# Substitutions in a nanobody designed against a RadC family protein

The nanobody covers a surface built from loops, strands and part of a helix, where exposed backbone lies among hydrophobic and charged side chains. The target is a RadC family protein from Lactobacillaceae, possibly a single domain of it. All structures here are computed, and every stated effect on binding comes from calculation rather than experiment.

Target sequence: MIKLREKIQTNGVTSLSNLELLVVLLGNGNKHINVAEIAHSIVTKYPNLDFSLQNLLDQQGIGLAQGCKIMAATELGSRKLESDVMPQKFNSLSEIAKHASNKIGFSKQEKLLALFLDSDNNIIFEKIMFIGTMDSATVHPRDIIREALSLSATQILIAHNHYSGRLIPSENDKKLTQRIEECCTIMGIKFIDHLIFSKNDFIKVNL

Starting nanobody: DVQLVESGGGLVQPGGSLRLSCAASESITDSNVMAWYRQGPGEQRELVAVIASGDRTEYADSVKGRFTISRDNAKNMVYLLMSNLRPEDTAVYYCNRALYNPWGQGTQVTVSS

Here is the predicted structure of the unmutated complex.
């Protein structure tokens, strides 16, 4: 348990297997079956995690409280997925910027978020394109453009957070912005801007 | 819809000083970040100074120690005090806020002998 919590803190929750995720949710097993054995049974019997509450309650070592925690976790995941893929209409760049701040402003890691919009300023898709220190050789415009074309997006906004709190763009931030803007111009996609965030503060790079 | 109007530019000799002003047409109630940008001949617009939440200031390395950004929220004014000006500071200077707004006309600063 302590090692898994430290792994989440250090490497993020995505570093855990389905078995490890269930171990974290279950906490302790009972005095006859430890939590790792319970989690192993669940992932073996339901490798696609397509269990019902009753399926979980039929497992040895799972009571109502633990079964409900697992079902609640899967339901929260489903609701987040639906929210992430649903269009969100915004009436101003201020509202778009606030949305981006909520997604990346709290992160202890630097992230590049891409927002893909239609011509009516609906956000039709959003994706974290990169995690880590910004470098023009590491973030390639083709990945962003590929997403925009497949979605039939007509506008793109990119956002990047600085955990340090500095709002002034680096030289790499400026080079990346220029590369993406040039690609957007060639492809007939409106490049709205590159926003830099520190918590709730943000600034436009240069557009 | 807030309009930002820049003023205070002009012709100045190297080593001289200027104070630029930015007047907002209304109170800026949902942004704590204001900034000055500049665009030199044939160059892209670049950020030179920022005043953020709690009046924290940041400067581009090229102007650090020579430029000072400040604001008076009661008057809806932002200022850029430029000292020890150099020919490479020649540019059109623009004020803008963190929120997406159209750019104003800017104010021309020319540093020349």
């Amino acid at each position: 348990m302590i090692k898994l919590r430290e792994k989440i803190q250090t490497n993020g929750v995505t570093s855990l297997s389905n078995l490890e995720l269930l171990v974290v949710l279950l906490g302790n097993g009972n005095k006859h079956i430890n939590v790792a054995e319970i989690a192993h049974s669940i992932v073996t019997k339901y490798p696609n995690l397509d269990f019902s509450l009753q399926n979980l309650l039929d497992q040895q070592g799972i009571g109502l409280a633990q079964g409900c925690k697992i079902m609640a976790a899967t339901e929260l995941g489903s609701r987040k997925l639906e929210s992430d893929v649903m269009p969100q209409k915004f009436n101003s760049l201020s509202e778009i910027a606030k949305h981006a701040s909520n997604k990346i402003g709290f992160s202890k890691q630097e992230k590049l978020l891409a927002l893909f919009l239609d011509s009516d300023n609906n956000i039709i898709f959003e994706k974290i394109m990169f995690i880590g220190t910004m470098d023009s050789a590491t973030v390639h415009p083709r990945d962003i453009i590929r997403e925009a074309l497949s979605l039939s997006a007509t506008q793109i906004l990119i956002a990047h957070n600085h955990y340090s709190g500095r709002l002034i763009p680096s030289e790499n931030d400026k080079k990346l912005t220029q590369r993406i803007e040039e690609c957007c111009t060639i492809m007939g996609i409106k490049f709205i801007d590159h926003l830099i965030f520190s918590k709730n503060d943000f600034i436009k790079v240069n557009l | 819809d807030v309009q930002l109007v820049e003023s205070g530019g002009g012709l100045v000799q190297p080593g001289g000083s200027l104070r630029l002003s930015c007047a907002a047409s209304e109170s800026i109630t949902d942004s704590n970040v204001m900034a000055w940008y500049r665009q030199g001949p044939g160059e892209q617009r670049e950020l030179v100074a920022v005043i953020a939440s709690g009046d924290r200031t940041e400067y581009a390395d090229s102007v650090k120690g020579r430029f000072t950004i400040s604001r008076d929220n009661a008057k809806n004014m932002v200022y850029l005090l430029m000292s020890n000006l150099r020919p490479e500071d020649t540019a059109v200077y623009y004020c803008n806020r963190a929120l997406y707004n159209p750019w104003g006309q800017g104010t021309q600063v020319t540093v020349s002998s």

Numbering is sequential along each chain and follows no antibody scheme. At the start, the binder's CDR2 lies against the target's G165–I168 loop and reaches D201. CDR1 packs on the target's L167 and D201, and CDR3 on its F202 and helix residue S94, while framework residues touch its I168, I203 and L207. Each trial makes substitutions in the binder and is compared with the baseline, the best design up to that point.

## Trial 1: V33F/A98M

V33F/A98M is strongly disfavored by the calculation. In the baseline, the binder's V33 (CDR1) packs on the target's L167 and D201, and A98 (CDR3) on F202. The variant yields no reliable binding geometry, so its contacts cannot be read. Both side chains grow, making crowding a plausible cause, and neither is kept.

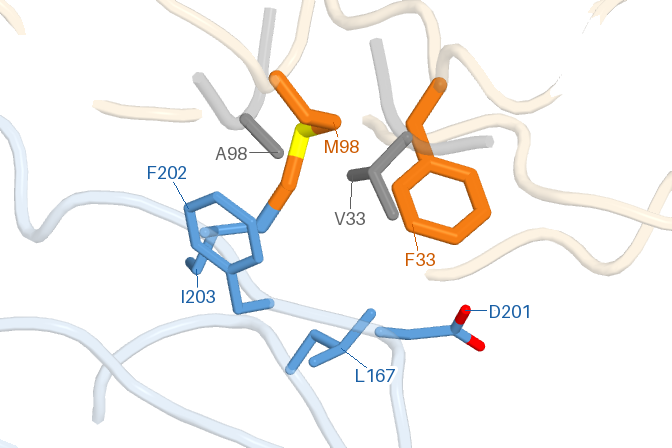
V33F/A98M near the target's L167, D201, F202 and I203, with old side chains gray, new ones orange and target residues blue. Dashes in these pictures mark polar contacts in a single prediction; the discussion ignores those that don't recur across predictions.

## Trial 2: E58Y/N96D

With E58Y/N96D, the nanobody is predicted to bind worse. The binder's E58 (CDR2) packs along target R166–I168 and hydrogen-bonds to the backbone of L167 and I168. Tyrosine keeps the packing but bonds to the target's G165 backbone instead, which the binder's R56 releases. In CDR3, D96 gains a salt bridge with target K204, apparently too little compensation. The baseline stands.

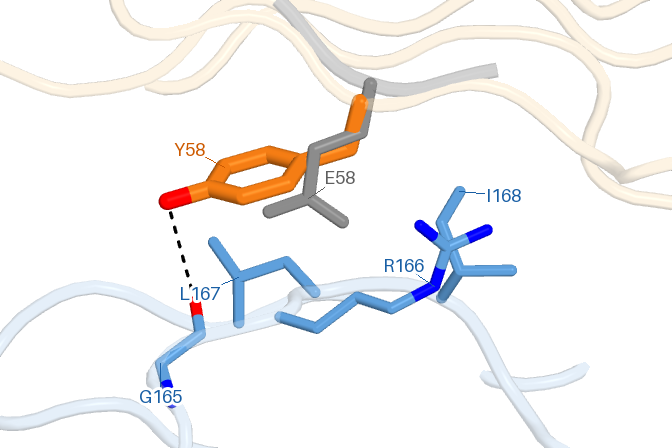
E58Y beside the target's G165, R166, L167 and I168.

## Trial 3: V33L/A98Y

V33L/A98Y is expected to reduce affinity. Although larger, both residues pack less well: L33 only grazes the target's L167, F202 and I203, and Y98 only grazes F202. The binder's L99 shifts from target S94 to L93 and K204, and its D61 gains a salt bridge with R166. The extra bulk seems to fit poorly, and the pair is dropped.

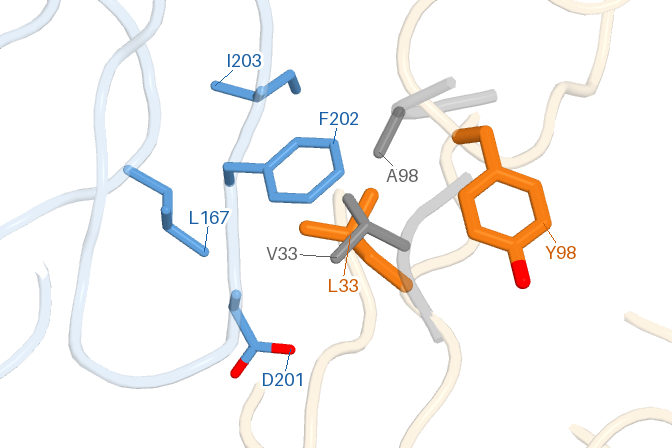
V33L/A98Y with target residues L167, D201, F202 and I203.

## Trial 4: S31G/A98G

S31G/A98G is favored by the calculation and becomes the baseline. In CDR1, S31 has no lasting target contact, while G31 lightly touches the target's N200 and D201. G98 trades alanine's packing on F202 for a backbone-to-backbone hydrogen bond with target K204. The binder's L99 gains target L93, and W103 leaves L207. Glycine may let the main chain settle against the target's strand, though either substitution could contribute.

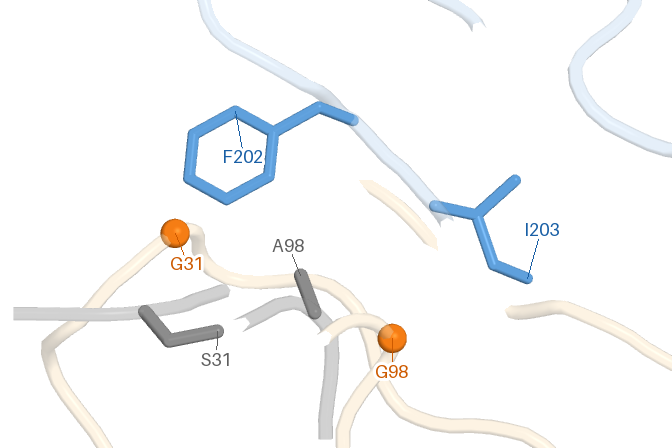
A98G and S31G, shown with the target's F202 and I203.

## Trial 5: D30S/E58D

D30S/E58D is predicted to be harmless but no improvement, and is not carried forward. In CDR1, serine loses D30's faint contact with target S94. D58 stops packing on the target's L167, yet preserves the hydrogen bonds to the L167 and I168 backbone and adds a salt bridge with R166. A shorter carboxylate appears able to do glutamate's job.

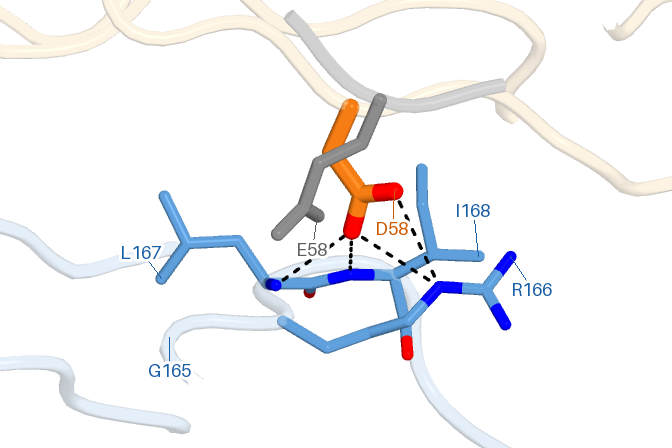
E58D against the target's G165–I168 loop.

## Trial 6: A52I/G98N

A52I/G98N is much less likely to bind, by the model, and is discarded. In CDR2, A52 brushes the target's L167 and D201, whereas isoleucine brushes only L167, and neighboring S53 loses its backbone bond to D201. N98 packs on target F202 and bonds to its backbone, but gives up the main-chain link to K204. Either lost bond could matter.

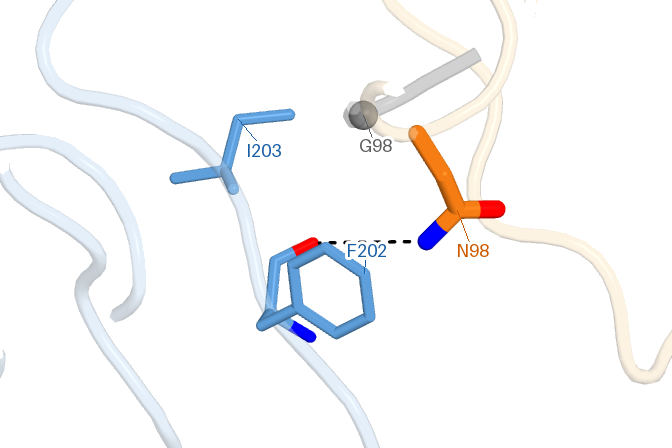
G98N next to the target's F202 and I203.

## Trial 7: G31T/Y100F

The calculation disfavors G31T/Y100F, leaving the baseline unchanged. T31 loses glycine's light contacts with target N200 and D201. In CDR3, Y100 packs on the target's L93, S94 and F202; without the hydroxyl, the ring lies against L93, I192 and L195. The binder's L99 loses L93 but gains a backbone bond to K204. These exchanges do not clearly explain the decline.

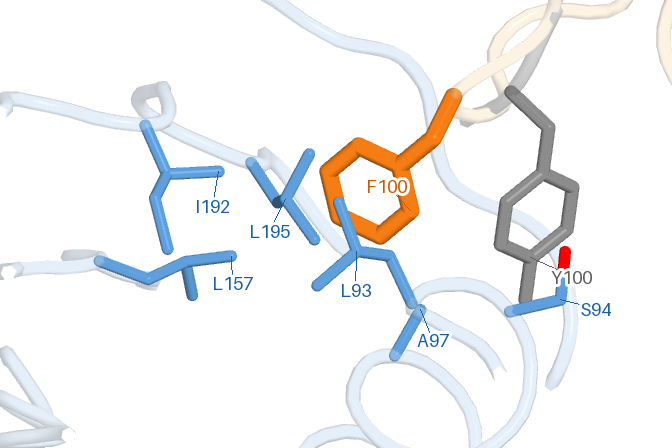
Y100F near target L93, S94, A97, L157, I192 and L195, with the old binder laid onto the new pose.

## Trial 8: N32D/E58H

N32D/E58H is predicted to be very harmful and is set aside. In CDR1, D32 loses asparagine's slight contact with target D201. H58 still packs along the target loop and bonds to the L167 backbone, but no longer to I168. The binder's R56 and G98 also lose their bonds to target G165 and K204, despite new contacts with R166. Histidine is probably a poor stand-in for a carboxylate that accepts hydrogen bonds from adjacent backbone amides.

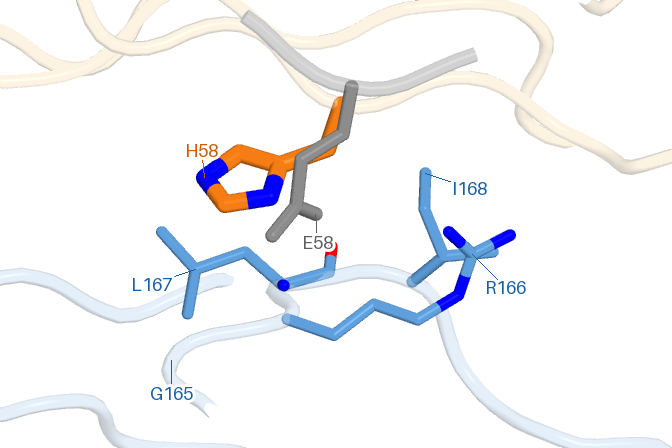
E58H alongside target residues G165, R166, L167 and I168.

## Trial 9: V33I/Y59G

Predicted binding is about the same with V33I/Y59G, so the baseline stays. I33 keeps valine's packing on target D201 and adds I203; its beta-branched shape may preserve the fit. In CDR2, G59 skims the target's R166 and I168 just as tyrosine does, suggesting that the ring contributes little.

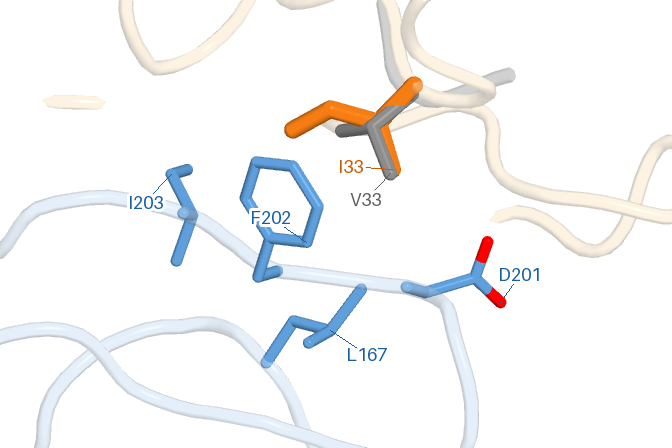
V33I among the target's L167, D201, F202 and I203.

## Trial 10: G98A/L99I

G98A/L99I is neither favored nor disfavored by the calculation, and is not adopted. A98 packs on target I203 in place of the backbone bond to K204. In CDR3, L99 reaches the target's L93, L195 and F202, while isoleucine keeps only F202. The binder's V33 regains target L167. New packing may offset the losses, so the K204 bond does not look indispensable.

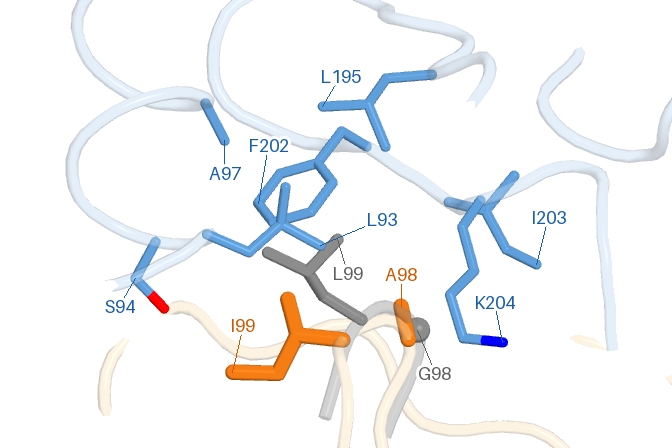
L99I and G98A with the target's L93, S94, A97, L195, F202, I203 and K204.

## Trial 11: G31F/E58R

G31F/E58R is expected to reduce affinity sharply and is rejected. The model cannot place the variant with confidence, so there are no new contacts to compare. Phenylalanine adds bulk where G31 skims target N200 and D201. Arginine cannot accept E58's hydrogen bonds from the target backbone and would bring positive charge near R166. Either change could be responsible.

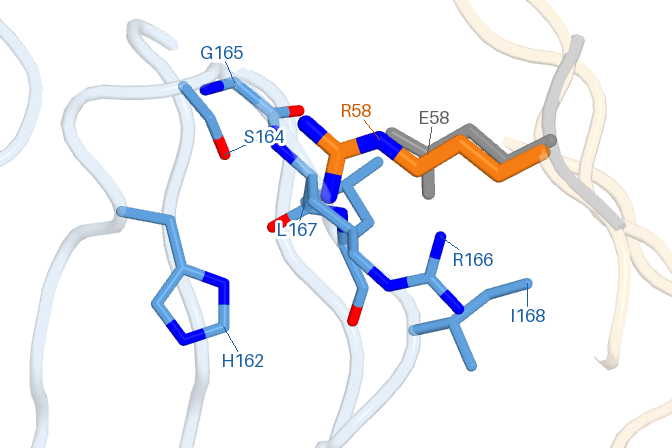
E58R near target H162, S164 and G165–I168, with the variant laid onto the earlier design's pose.

## Trial 12: G31K/G98A

The G31K/G98A variant is predicted to bind worse and is not kept. K31 finds no stable partner, and A98 exchanges the bond to target K204 for packing on F202. The binder's S53 loses its backbone bond to D201 and L99 loses target L93, although Y37, Q44 and Y59 gain hydrogen bonds. Since G98A is tolerated alongside L99I, suspicion falls on the lysine, without isolating it.

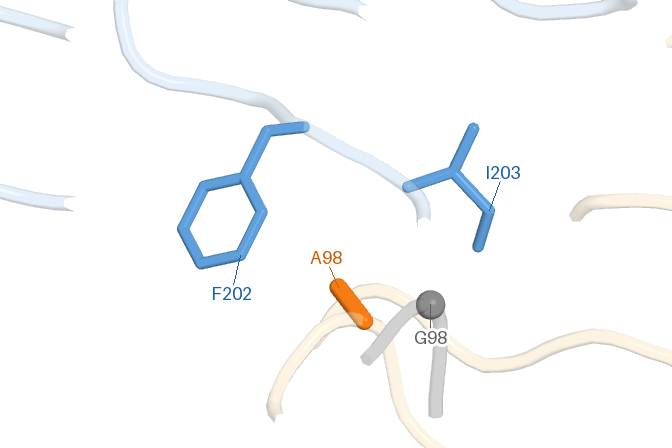
G98A beside target residues F202 and I203.

## Trial 13: A52L/R56H

A52L/R56H is predicted to bind far worse, and the baseline holds. L52 packs on the target's L167 and D201, which alanine only brushes. In CDR2, R56 bonds to the target's G165 backbone and forms a salt bridge with D201, but the shorter, mostly neutral histidine does neither. Losing that link is a likely cause, though bulk at 52 may also hurt.

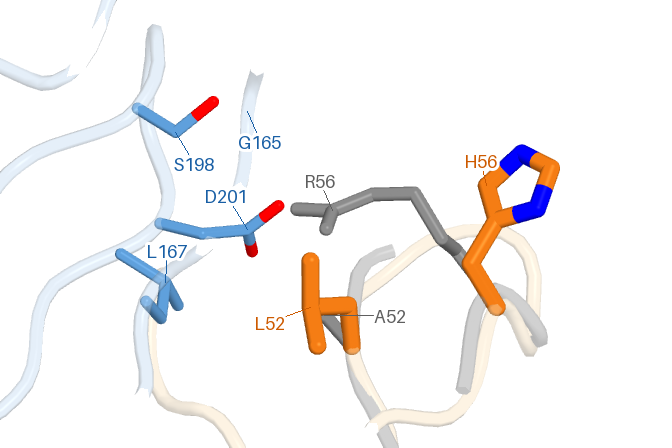
A52L/R56H with the target's G165, L167, S198 and D201.

## Trial 14: D30E/G98E

The calculation strongly disfavors D30E/G98E, and neither substitution is retained. E30 loses aspartate's marginal contact with target S94. E98 packs on the target's F202 but lacks glycine's backbone bond to K204. A carboxylate against an aromatic ring may pay for shedding water without gaining a polar partner.

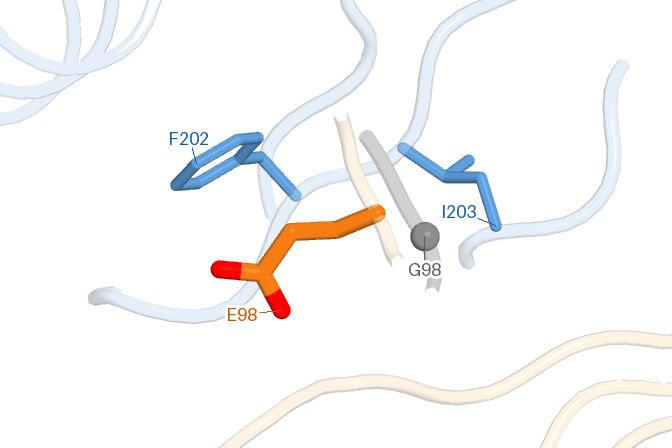
G98E near the target's F202 and I203.

## Trial 15: Y59D/Y100R

Y59D/Y100R is expected to enhance affinity and becomes the baseline. D59, like tyrosine, only skims target R166 and I168. R100 leaves tyrosine's site on the target's L93, S94 and F202, packing instead on K204 and L207 and hydrogen-bonding to the N206 backbone. The binder's L99 adds a backbone bond to K204. Arginine's reach and hydrogen-bond donors plausibly outweigh the like charge of nearby K204, although D59 may also help.

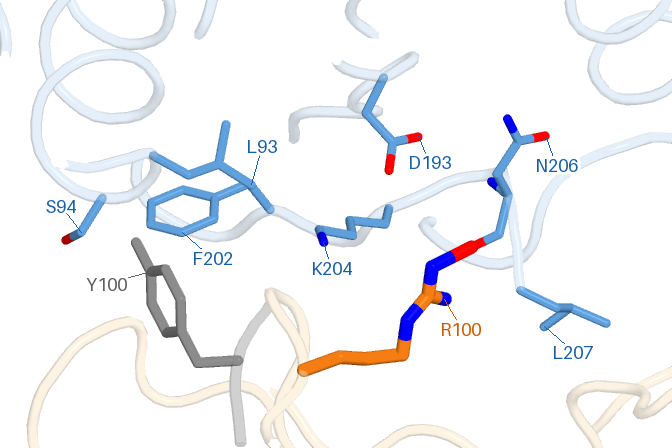
Y100R with target residues L93, S94, D193, F202, K204, N206 and L207.

## Trial 16: N32D/N101S

N32D/N101S is more likely to bind, by the model, and is carried forward as the baseline. D32 packs on target F202, whereas asparagine only grazes D201. Position 101 in CDR3 makes no lasting contact as either residue. The binder's R100 gains a bond to the K204 backbone and no longer sits close to that lysine's charge, hinting at an indirect adjustment of the loop. N32D also appears in trial 8, so the predicted loss there may owe more to E58H.

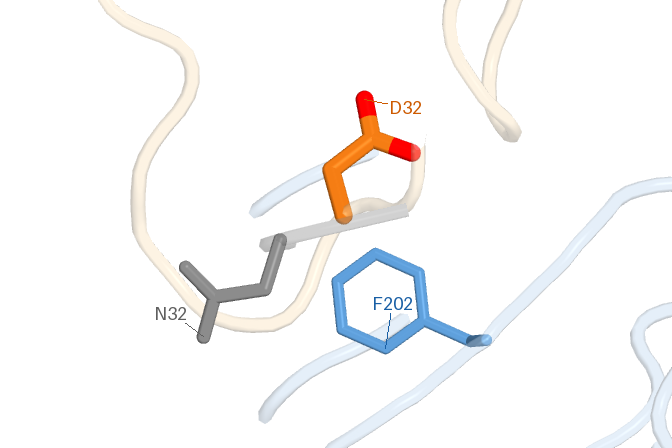
N32D by the target's F202, with the old binder laid onto the new pose.

## Trial 17: G98R/L99G

With G98R/L99G, expected affinity is essentially unchanged, and the baseline remains. R98 keeps the main-chain bond to target K204, packs on F202 and bonds to its backbone. G99 gives up leucine's packing on the target's L93, S94 and F202 and its bond to K204. The binder's R100 moves toward target L93, releasing K204 and N206. Position 98 can therefore hold a large residue, perhaps because the adjacent glycine provides room.

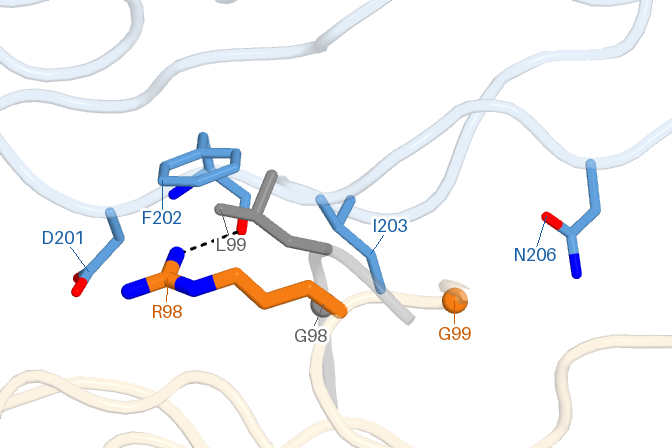
L99G and G98R near target D201, F202, I203 and N206, with the old binder laid onto the new pose.

## The final design

The best design comes from trial 16 and carries S31G/N32D/Y59D/A98G/Y100R/N101S. It is predicted to bind far better than the starting nanobody, with a confidently modelled interface.

Final sequence: DVQLVESGGGLVQPGGSLRLSCAASESITDGDVMAWYRQGPGEQRELVAVIASGDRTEDADSVKGRFTISRDNAKNMVYLLMSNLRPEDTAVYYCNRGLRSPWGQGTQVTVSS

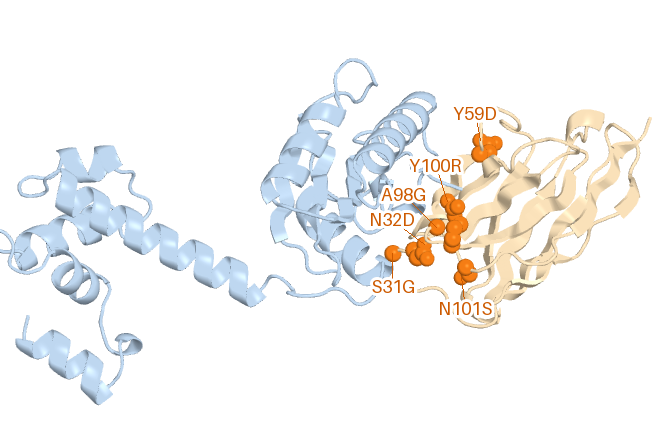
The whole final complex, with the target pale blue, the binder pale orange and side chains that differ from the start as orange spheres.

## What the predictions favor against this target

Because substitutions come in pairs, preferences at single positions are inferences. At the target's G165–I168 loop, the predictions favor a carboxylate at binder position 58, either glutamate or aspartate, to accept backbone hydrogen bonds near R166. They also favor R56, linking target G165 to D201, supported by S53 bonding to D201 and by L47 and V50 packing on I168. Position 59 bonds to R166 through its backbone and needs no aromatic ring.

Along the target's D201–K204 stretch, the favored binder offers close main-chain contact. In the final model, G31 pairs with the F202 backbone and G98 with that of K204, while D32 packs on F202. Valine or isoleucine suits position 33, L99 covers the target's L93, S94 and F202, and R100 extends the interface to N206 and L207.

The calculations argue against rings or positive charge at 58, shortening R56 to histidine, enlarging 31 or 52, and phenylalanine or leucine at 33. Residues larger than alanine at 98 are best avoided while 99 is leucine. Overall, the predictions favor polar groups that meet the target's exposed backbone, with side chains compact enough to let the main chains approach.